User: The target is a bacterial cAMP-binding protein of the catabolite gene activator family: MHETLKSFILARSSPDERALAQILSCFSSVKTKRNQILTGRDEVCRHYYFINSGSMRIFTTDKNGNERSRYFAFEGNFVTALPSFIDQLPADEYLQSIEPSELLCITRSDFYSLVENVPAFAKIYTEILELGFIAAQKRIYGFQSFNALEKVRWIIRHQPQVLLRLSNKMAATYLGISPSTLSRIKPRL

The starting design is a 66-residue minibinder: MSSKSERKRLKKLIKSVKKFLKKLKKISKSAKKSGDGDDIKYDFRLLKYKLKQLIKNDKKIRKRSS

The predicted pose of the binder on its target:
Amino acid sequence: MHETLKSFILARSSPDERALAQILSCFSSVKTKRNQILTGRDEVCRHYYFINSGSMRIFTTDKNGNERSRYFAFEGNFVTALPSFIDQLPADEYLQSIEPSELLCITRSDFYSLVENVPAFAKIYTEILELGFIAAQKRIYGFQSFNALEKVRWIIRHQPQVLLRLSNKMAATYLGISPSTLSRIKPRL
Amino acid sequence: MSSKSERKRLKKLIKSVKKFLKKLKKISKSAKKSGDGDDIKYDFRLLKYKLKQLIKNDKKIRKRSS
Repeated sequence: MHETLKSFILARSSPDERALAQILSCFSSVKTKRNQILTGRDEVCRHYYFINSGSMRIFTTDKNGNERSRYFAFEGNFVTALPSFIDQLPADEYLQSIEPSELLCITRSDFYSLVENVPAFAKIYTEILELGFIAAQKRIYGFQSFNALEKVRWIIRHQPQVLLRLSNKMAATYLGISPSTLSRIKPRL
Repeated sequence: MSSKSERKRLKKLIKSVKKFLKKLKKISKSAKKSGDGDDIKYDFRLLKYKLKQLIKNDKKIRKRSS
């Protein structure tokens, strides 16, 4: 159950046995259903998640209910509605399991206790934040000037799991193009 | 390895994120006119939250070292 998380921790830090056990003991197993909302808009997010199996996303909606996916997470990723998790104000986004998933869940209080008291976990959190920054930087520089073909080419190169594992409808909400446009472009690449 | 090396890397990361946020603020203003503004605005807000956490982590490492 916790072996994937244990491997993630050991690859990125050097905790002794006591620190490793302390980290792992804070995480509980949670199973989710397809399309299950874990934190809805206007709800306060109180948990961080690690994906053992399955997939999750963060998305927002506009006034017309049109979805924009902002982030996709797969096995070995941490994910939460981070602004709400940090400031404990109602979320301005949705956190959702895309497919049936097996997650490891940690409360906000335990998460910050580990960050404060366990150097190995503080290092892991810093690396999670760094990876998110680098990914955002690459996406922003790319997407700002890209047409639909360039966006699809970019996602095939940098985030192939999105097109391999998700429906065109859902992937299109991330690229900001119509599902029909995505369907037309994908075979050409 | 050492908290000194970890702290040095964290300070460099904080500086990089701050620099990028300044650039992103300019890009966000231009992108509002081009229609991709909402995506950039979302990422800008999210990176500000991440920066606050990085600064908080740096402060805690400082306390452990003193």

Where do they meet?

Reply: All structures and binding effects here are inferred by computation, not observed. The binder lays two helices against a mostly helical site. Helix 1 covers the target's Phe133, Ile140 and Tyr141. Helix 2 runs from the target's Arg68 and Arg70, past Pro83 and Leu129, to Glu116. Each mutant alters the running best binder and is compared with it.

User: How does binding shift, if at all, with Ile40Glu + Lys50Tyr + Arg64Asn?

Reply: Predicted binding shifts sharply downward. Asn64 loses arginine's hydrogen bonds to the backbone of the target's Val115 and Glu116, while Glu40 only grazes the target. Tyr50 adds contact with the target's Gly132 and Phe133, but the binder's Ser16 and Phe20 lose that phenylalanine. Crowding or the lost hydrogen bonds could be responsible.

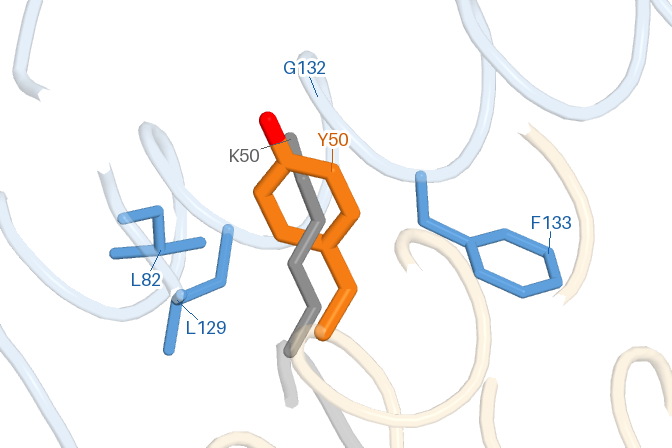
Lys50Tyr, with the old side chain gray, the new one orange, and the target's Leu82, Leu129, Gly132 and Phe133 blue. Here and below, any dashes link polar atoms that lie close in one sampled model; the text counts only contacts that most of the models share.

User: Would Ile27Leu + Tyr42Ile + Leu54Phe make the binder better?

Reply: Probably not; it looks far worse, with no reliable pose to inspect. Isoleucine cannot make Tyr42's hydrogen bond to the target's Glu93, but the mutations also alter side chains resting on the target's Gln144 and Leu129, so the cause is unresolved.

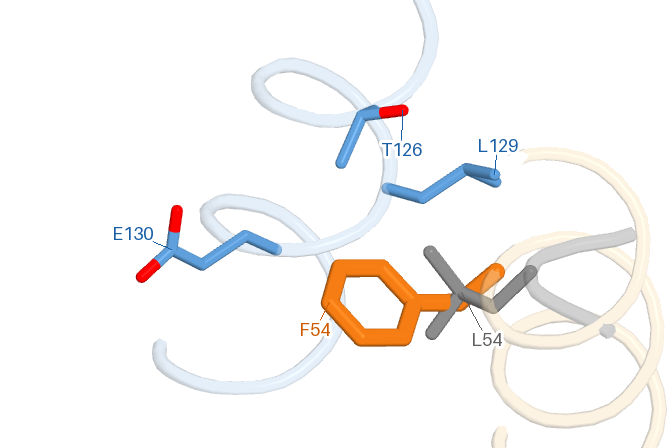
Leu54Phe near the target's Thr126, Leu129 and Glu130.

User: Might Leu10Val + Leu13Tyr + Tyr42Glu bind more poorly?

Reply: Yes, much poorer binding is expected, and the placement is uncertain. Glu42 could put a negative charge near the target's Glu93, and Tyr13 adds bulk where leucine meets the target's Glu130 and Phe133. Neither is tested alone, nor is the smaller Val10.

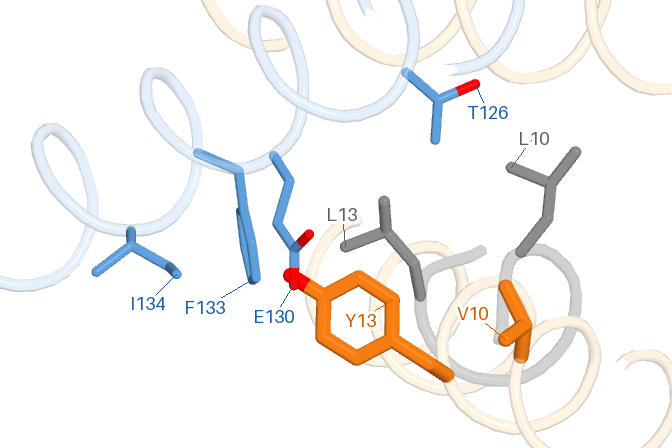
Leu13Tyr and Leu10Val overlaid on the earlier design's pose, near the target's Thr126, Glu130, Phe133 and Ile134.

User: Does Leu13Met loosen the hold on the target?

Reply: Yes, the predicted hold is greatly reduced. Methionine keeps contact with the target's Glu130 but loses Phe133, and the binder's Leu54 leaves the target's Thr126. Both side chains are hydrophobic, so leucine's particular shape seems to matter on helix 1.

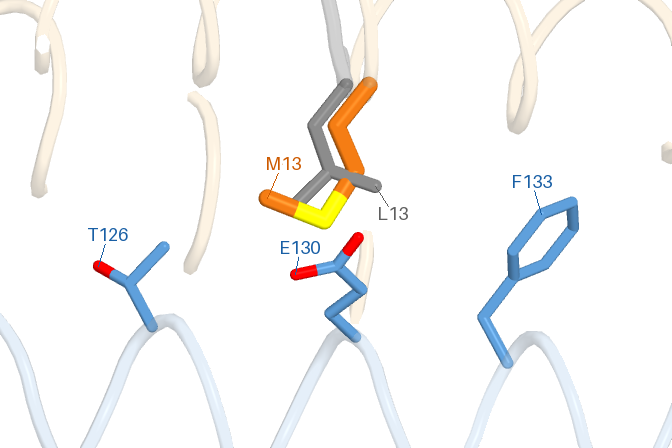
Leu13Met beside the target's Thr126, Glu130 and Phe133.

User: How does binding shift with Leu13Ile + Asp39Glu + Tyr49Phe?

Reply: It falls steeply in the prediction, leaving no trustworthy pose. Phe49 lacks the hydroxyl that bonds to the target's Asp87, Glu39 lengthens the acid paired with the target's Arg68 and Arg70, and Ile13 branches differently from leucine. Any of these modest changes could contribute.

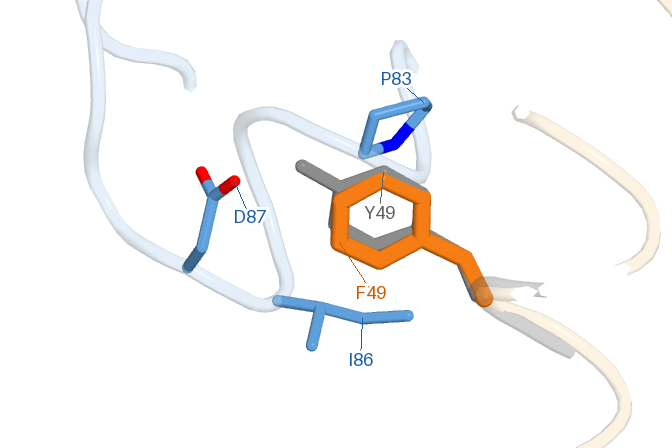
Tyr49Phe near the target's Pro83, Ile86 and Asp87.

User: Would Asp43Tyr make the binder better?

Reply: Probably, yes, and it becomes the running best. On helix 2, aspartate forms a salt bridge with the target's Arg139 and touches Ile140. Tyrosine packs against both, adds the target's Ala136 and Arg70, and hydrogen-bonds to Arg70's backbone. The ring likely fills this space better, while the binder's Asp39 picks up the bridge to Arg139.

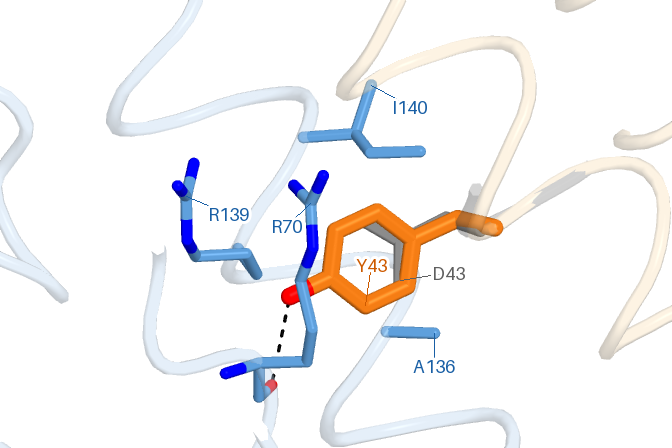
Asp43Tyr among the target's Arg70, Ala136, Arg139 and Ile140.

User: Might Leu13Pro + Phe20Trp + Leu24Lys bind more poorly?

Reply: Yes, far poorer binding is expected. Trp20 reaches the target's Gln144 but gives up Phe133, and charged Lys24 loses leucine's contact with the target's Ile140. Pro13 still touches Phe133, though proline tends to disrupt helices. Together they probably unsettle helix 1's hydrophobic face.

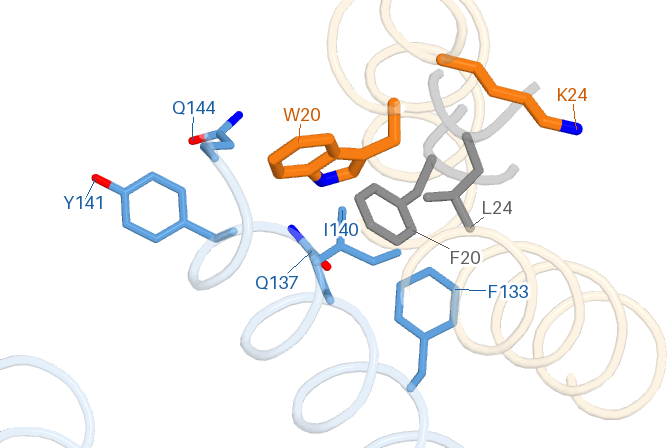
Phe20Trp and Leu24Lys near the target's Phe133, Gln137, Ile140, Tyr141 and Gln144.

User: Does Glu6His + Asn57Leu + Lys60Leu loosen the hold?

Reply: No, the modelled hold becomes firmer, and all three join Tyr43 in the running best. Glu6 touches only the target's Lys123, whereas histidine adds Ala122 and a hydrogen bond to Thr126. Leu57 trades asparagine's bond with Thr126 for packing on the target's Ala122 and Tyr125. Leu60 keeps the target's Glu116 and adds Val115. Covering these nonpolar surfaces plausibly helps, though no single mutation can be credited.

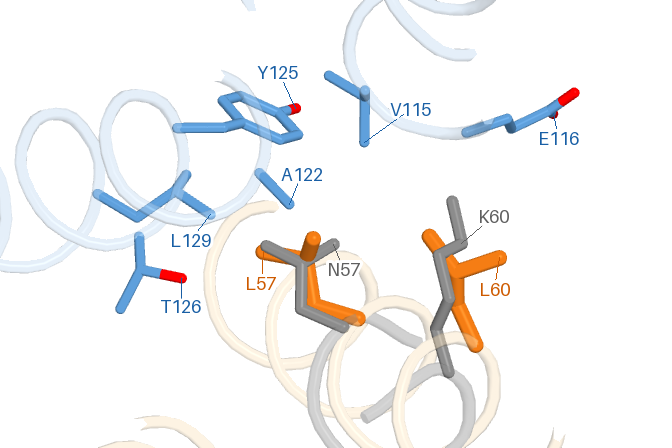
Asn57Leu and Lys60Leu near the target's Val115, Glu116, Ala122, Tyr125, Thr126 and Leu129.

User: How does binding shift with Lys50Leu?

Reply: Predicted binding hardly shifts, so lysine stays. Both residues lie against the target's Leu129 and Gly132, and leucine exchanges the target's Leu82 for Phe133. Lysine probably serves here through its hydrocarbon stem, with its charge dispensable.

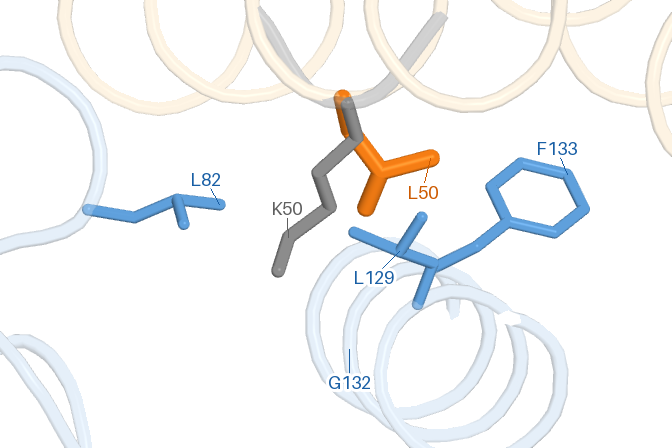
Lys50Leu beside the target's Leu82, Leu129, Gly132 and Phe133.

User: Would Leu46Ile make the binder better?

Reply: Probably not; it looks essentially unchanged. Isoleucine keeps the target's Pro83 but loses Leu82, suggesting some latitude in this helix 2 contact. Leucine stays.

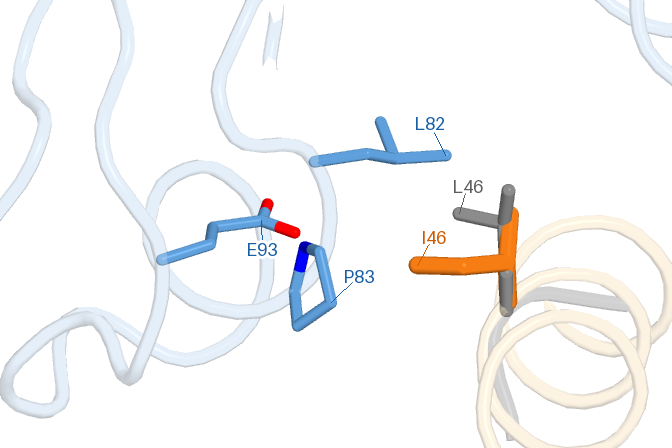
Leu46Ile near the target's Leu82, Pro83 and Glu93.

User: Might Arg45Lys + Lys50Leu + Leu54Phe bind more poorly?

Reply: No; predicted binding is similar, and the running best stands. Lys45 only brushes the target's Pro83, where arginine packs, and Leu50 again favors the target's Phe133 over Leu82. Phe54 rests on the target's Leu129 as leucine does, so its ring is tolerated in this setting.

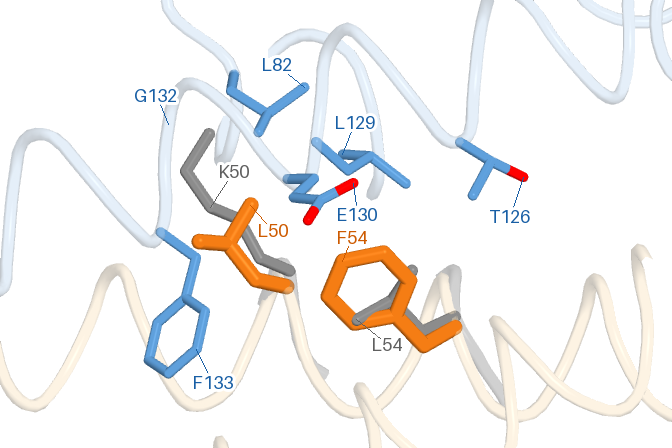
Lys50Leu and Leu54Phe near the target's Leu82, Thr126, Leu129, Glu130, Gly132 and Phe133.

User: Does Arg9Lys + Lys50Leu + Asp58Tyr loosen the hold?

Reply: No, the computed hold is about the same, and nothing is kept. Lys9 preserves arginine's salt bridges to the target's Glu127 and Glu130, so either positive side chain seems adequate. Leu50 repeats its exchange, and neither residue at position 58 steadily touches the target.

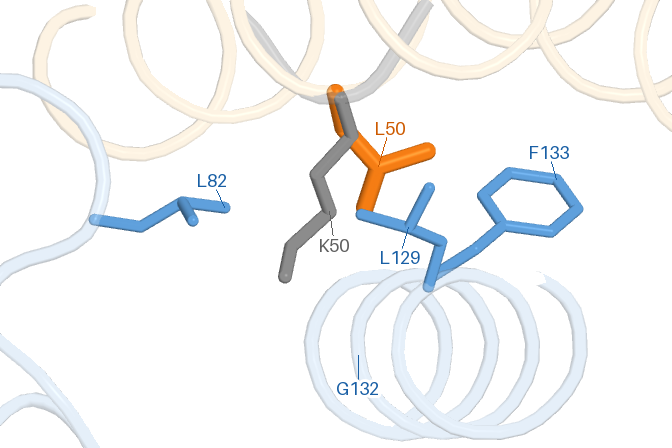
Lys50Leu with the target's Leu82, Leu129, Gly132 and Phe133.

User: How does binding shift with Ser3Ile + Lys50Leu + Leu54Phe?

Reply: It shows no clear predicted shift, so the running best remains. Position 3 stays off the interface, and Leu50 and Phe54 both meet the target's Leu129. The binder's Leu13 loses the target's Phe133 and Leu46 loses Leu82 and Pro83; the contacts don't explain why this costs so little.

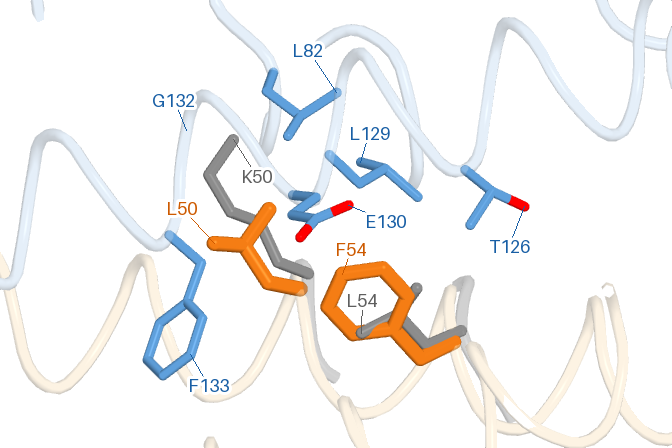
Lys50Leu and Leu54Phe beside the target's Leu82, Thr126, Leu129, Glu130, Gly132 and Phe133.

User: Would Leu46Phe + Gln53Trp + Leu57Ala make the binder better?

Reply: Probably not; it looks much worse. Trp53 packs broadly but forfeits glutamine's hydrogen bonds to the target's Tyr112 and Tyr125. Small Ala57 loses the target's Ala122 and Tyr125, and Phe46 loses Pro83. The binder's Tyr43 and Leu47 also leave the target's Ala136, suggesting that helix 2 sits less well.

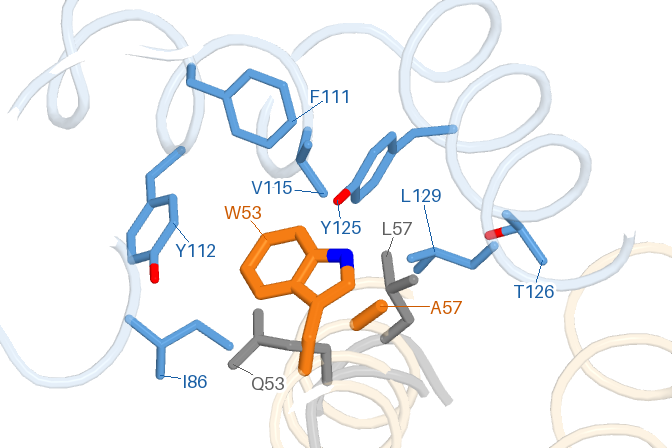
Gln53Trp and Leu57Ala near the target's Ile86, Tyr112, Val115, Tyr125 and Leu129.

User: Might Lys23Tyr + Tyr42Trp + Leu54Met bind more poorly?

Reply: No; similar binding is expected, and none is adopted. Trp42 keeps the target's Arg70 and the hydrogen bond to Glu93, while exchanging Thr60 for Ile58, so another aromatic donor appears to suit. Tyr23 touches the target's Tyr141 without lysine's hydrogen bond, and Met54 retains the target's Leu129.

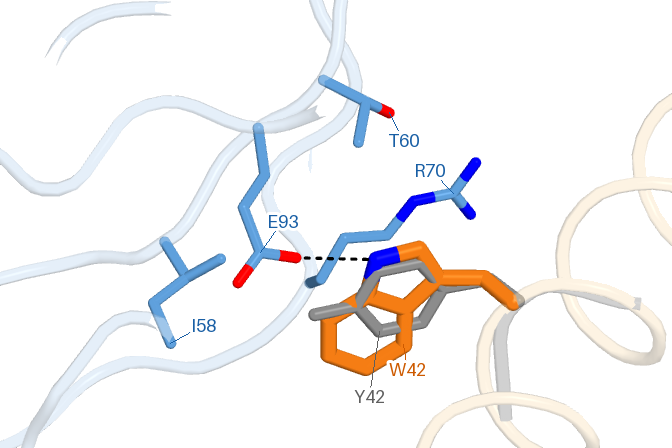
Tyr42Trp among the target's Ile58, Thr60, Arg70 and Glu93.

User: Does Arg9Lys + Lys32Gly + Lys50Leu loosen the hold?

Reply: No, the predicted hold is largely unaffected, leaving the running best in place. Lys9 again pairs with the target's Glu127 and Glu130, Leu50 covers the target's Leu129, Gly132 and Phe133, and position 32 has no lasting target contact either way.

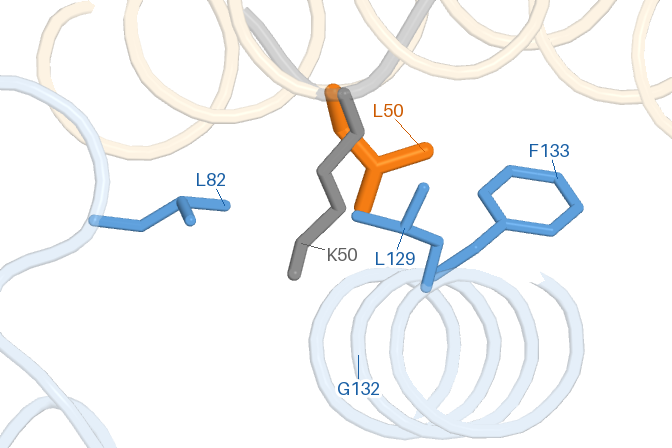
Lys50Leu against the target's Leu82, Leu129, Gly132 and Phe133.

User: Which design is best overall?

Reply: The one carrying Glu6His + Asp43Tyr + Asn57Leu + Lys60Leu, which has a confidently modelled interface and is predicted to bind better than the start: MSSKSHRKRLKKLIKSVKKFLKKLKKISKSAKKSGDGDDIKYYFRLLKYKLKQLIKLDKLIRKRSS

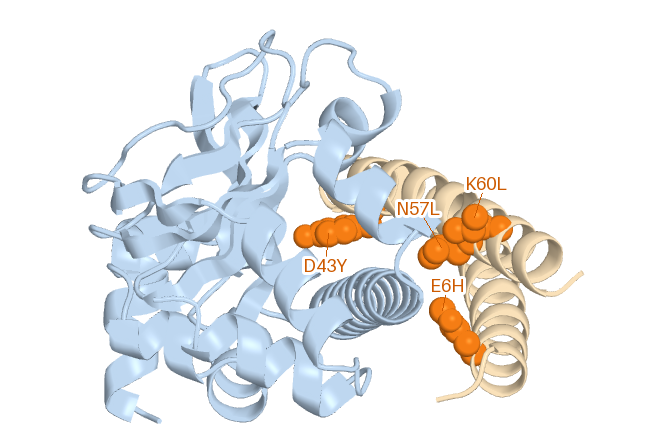
The whole final complex, with the target pale blue, the binder pale orange, and side chains that differ from the start as orange spheres.

User: What does this target want from a binder?

Reply: The predictions favor hydrophobic cover for the target's Phe133 and Ile140, supplied by the binder's Leu13, Val17, Phe20, Leu24 and Leu47, with tyrosine at 43 packing beside them and bonding to the target's backbone. As a group, His6, Leu57 and Leu60 are favored against the target's stretch from Val115 to Thr126.

Polar partners complete the modelled interface: a positive residue at binder position 9, Asp39 by the target's arginines, an aromatic hydrogen-bond donor at 42, and Tyr49, Gln53 and Arg64 for their hydrogen bonds. Position 50 accepts lysine or leucine, 46 leucine or isoleucine, and 54 several hydrophobic residues, with no predicted gain from switching.

The predictions argue against replacing Leu13, where even methionine alone is costly. They also discourage nonaromatic residues at 42, charge at 24, shrinking 57, and removing the hydrogen bonds at 49, 53 or 64, although those warnings rest on combined mutations.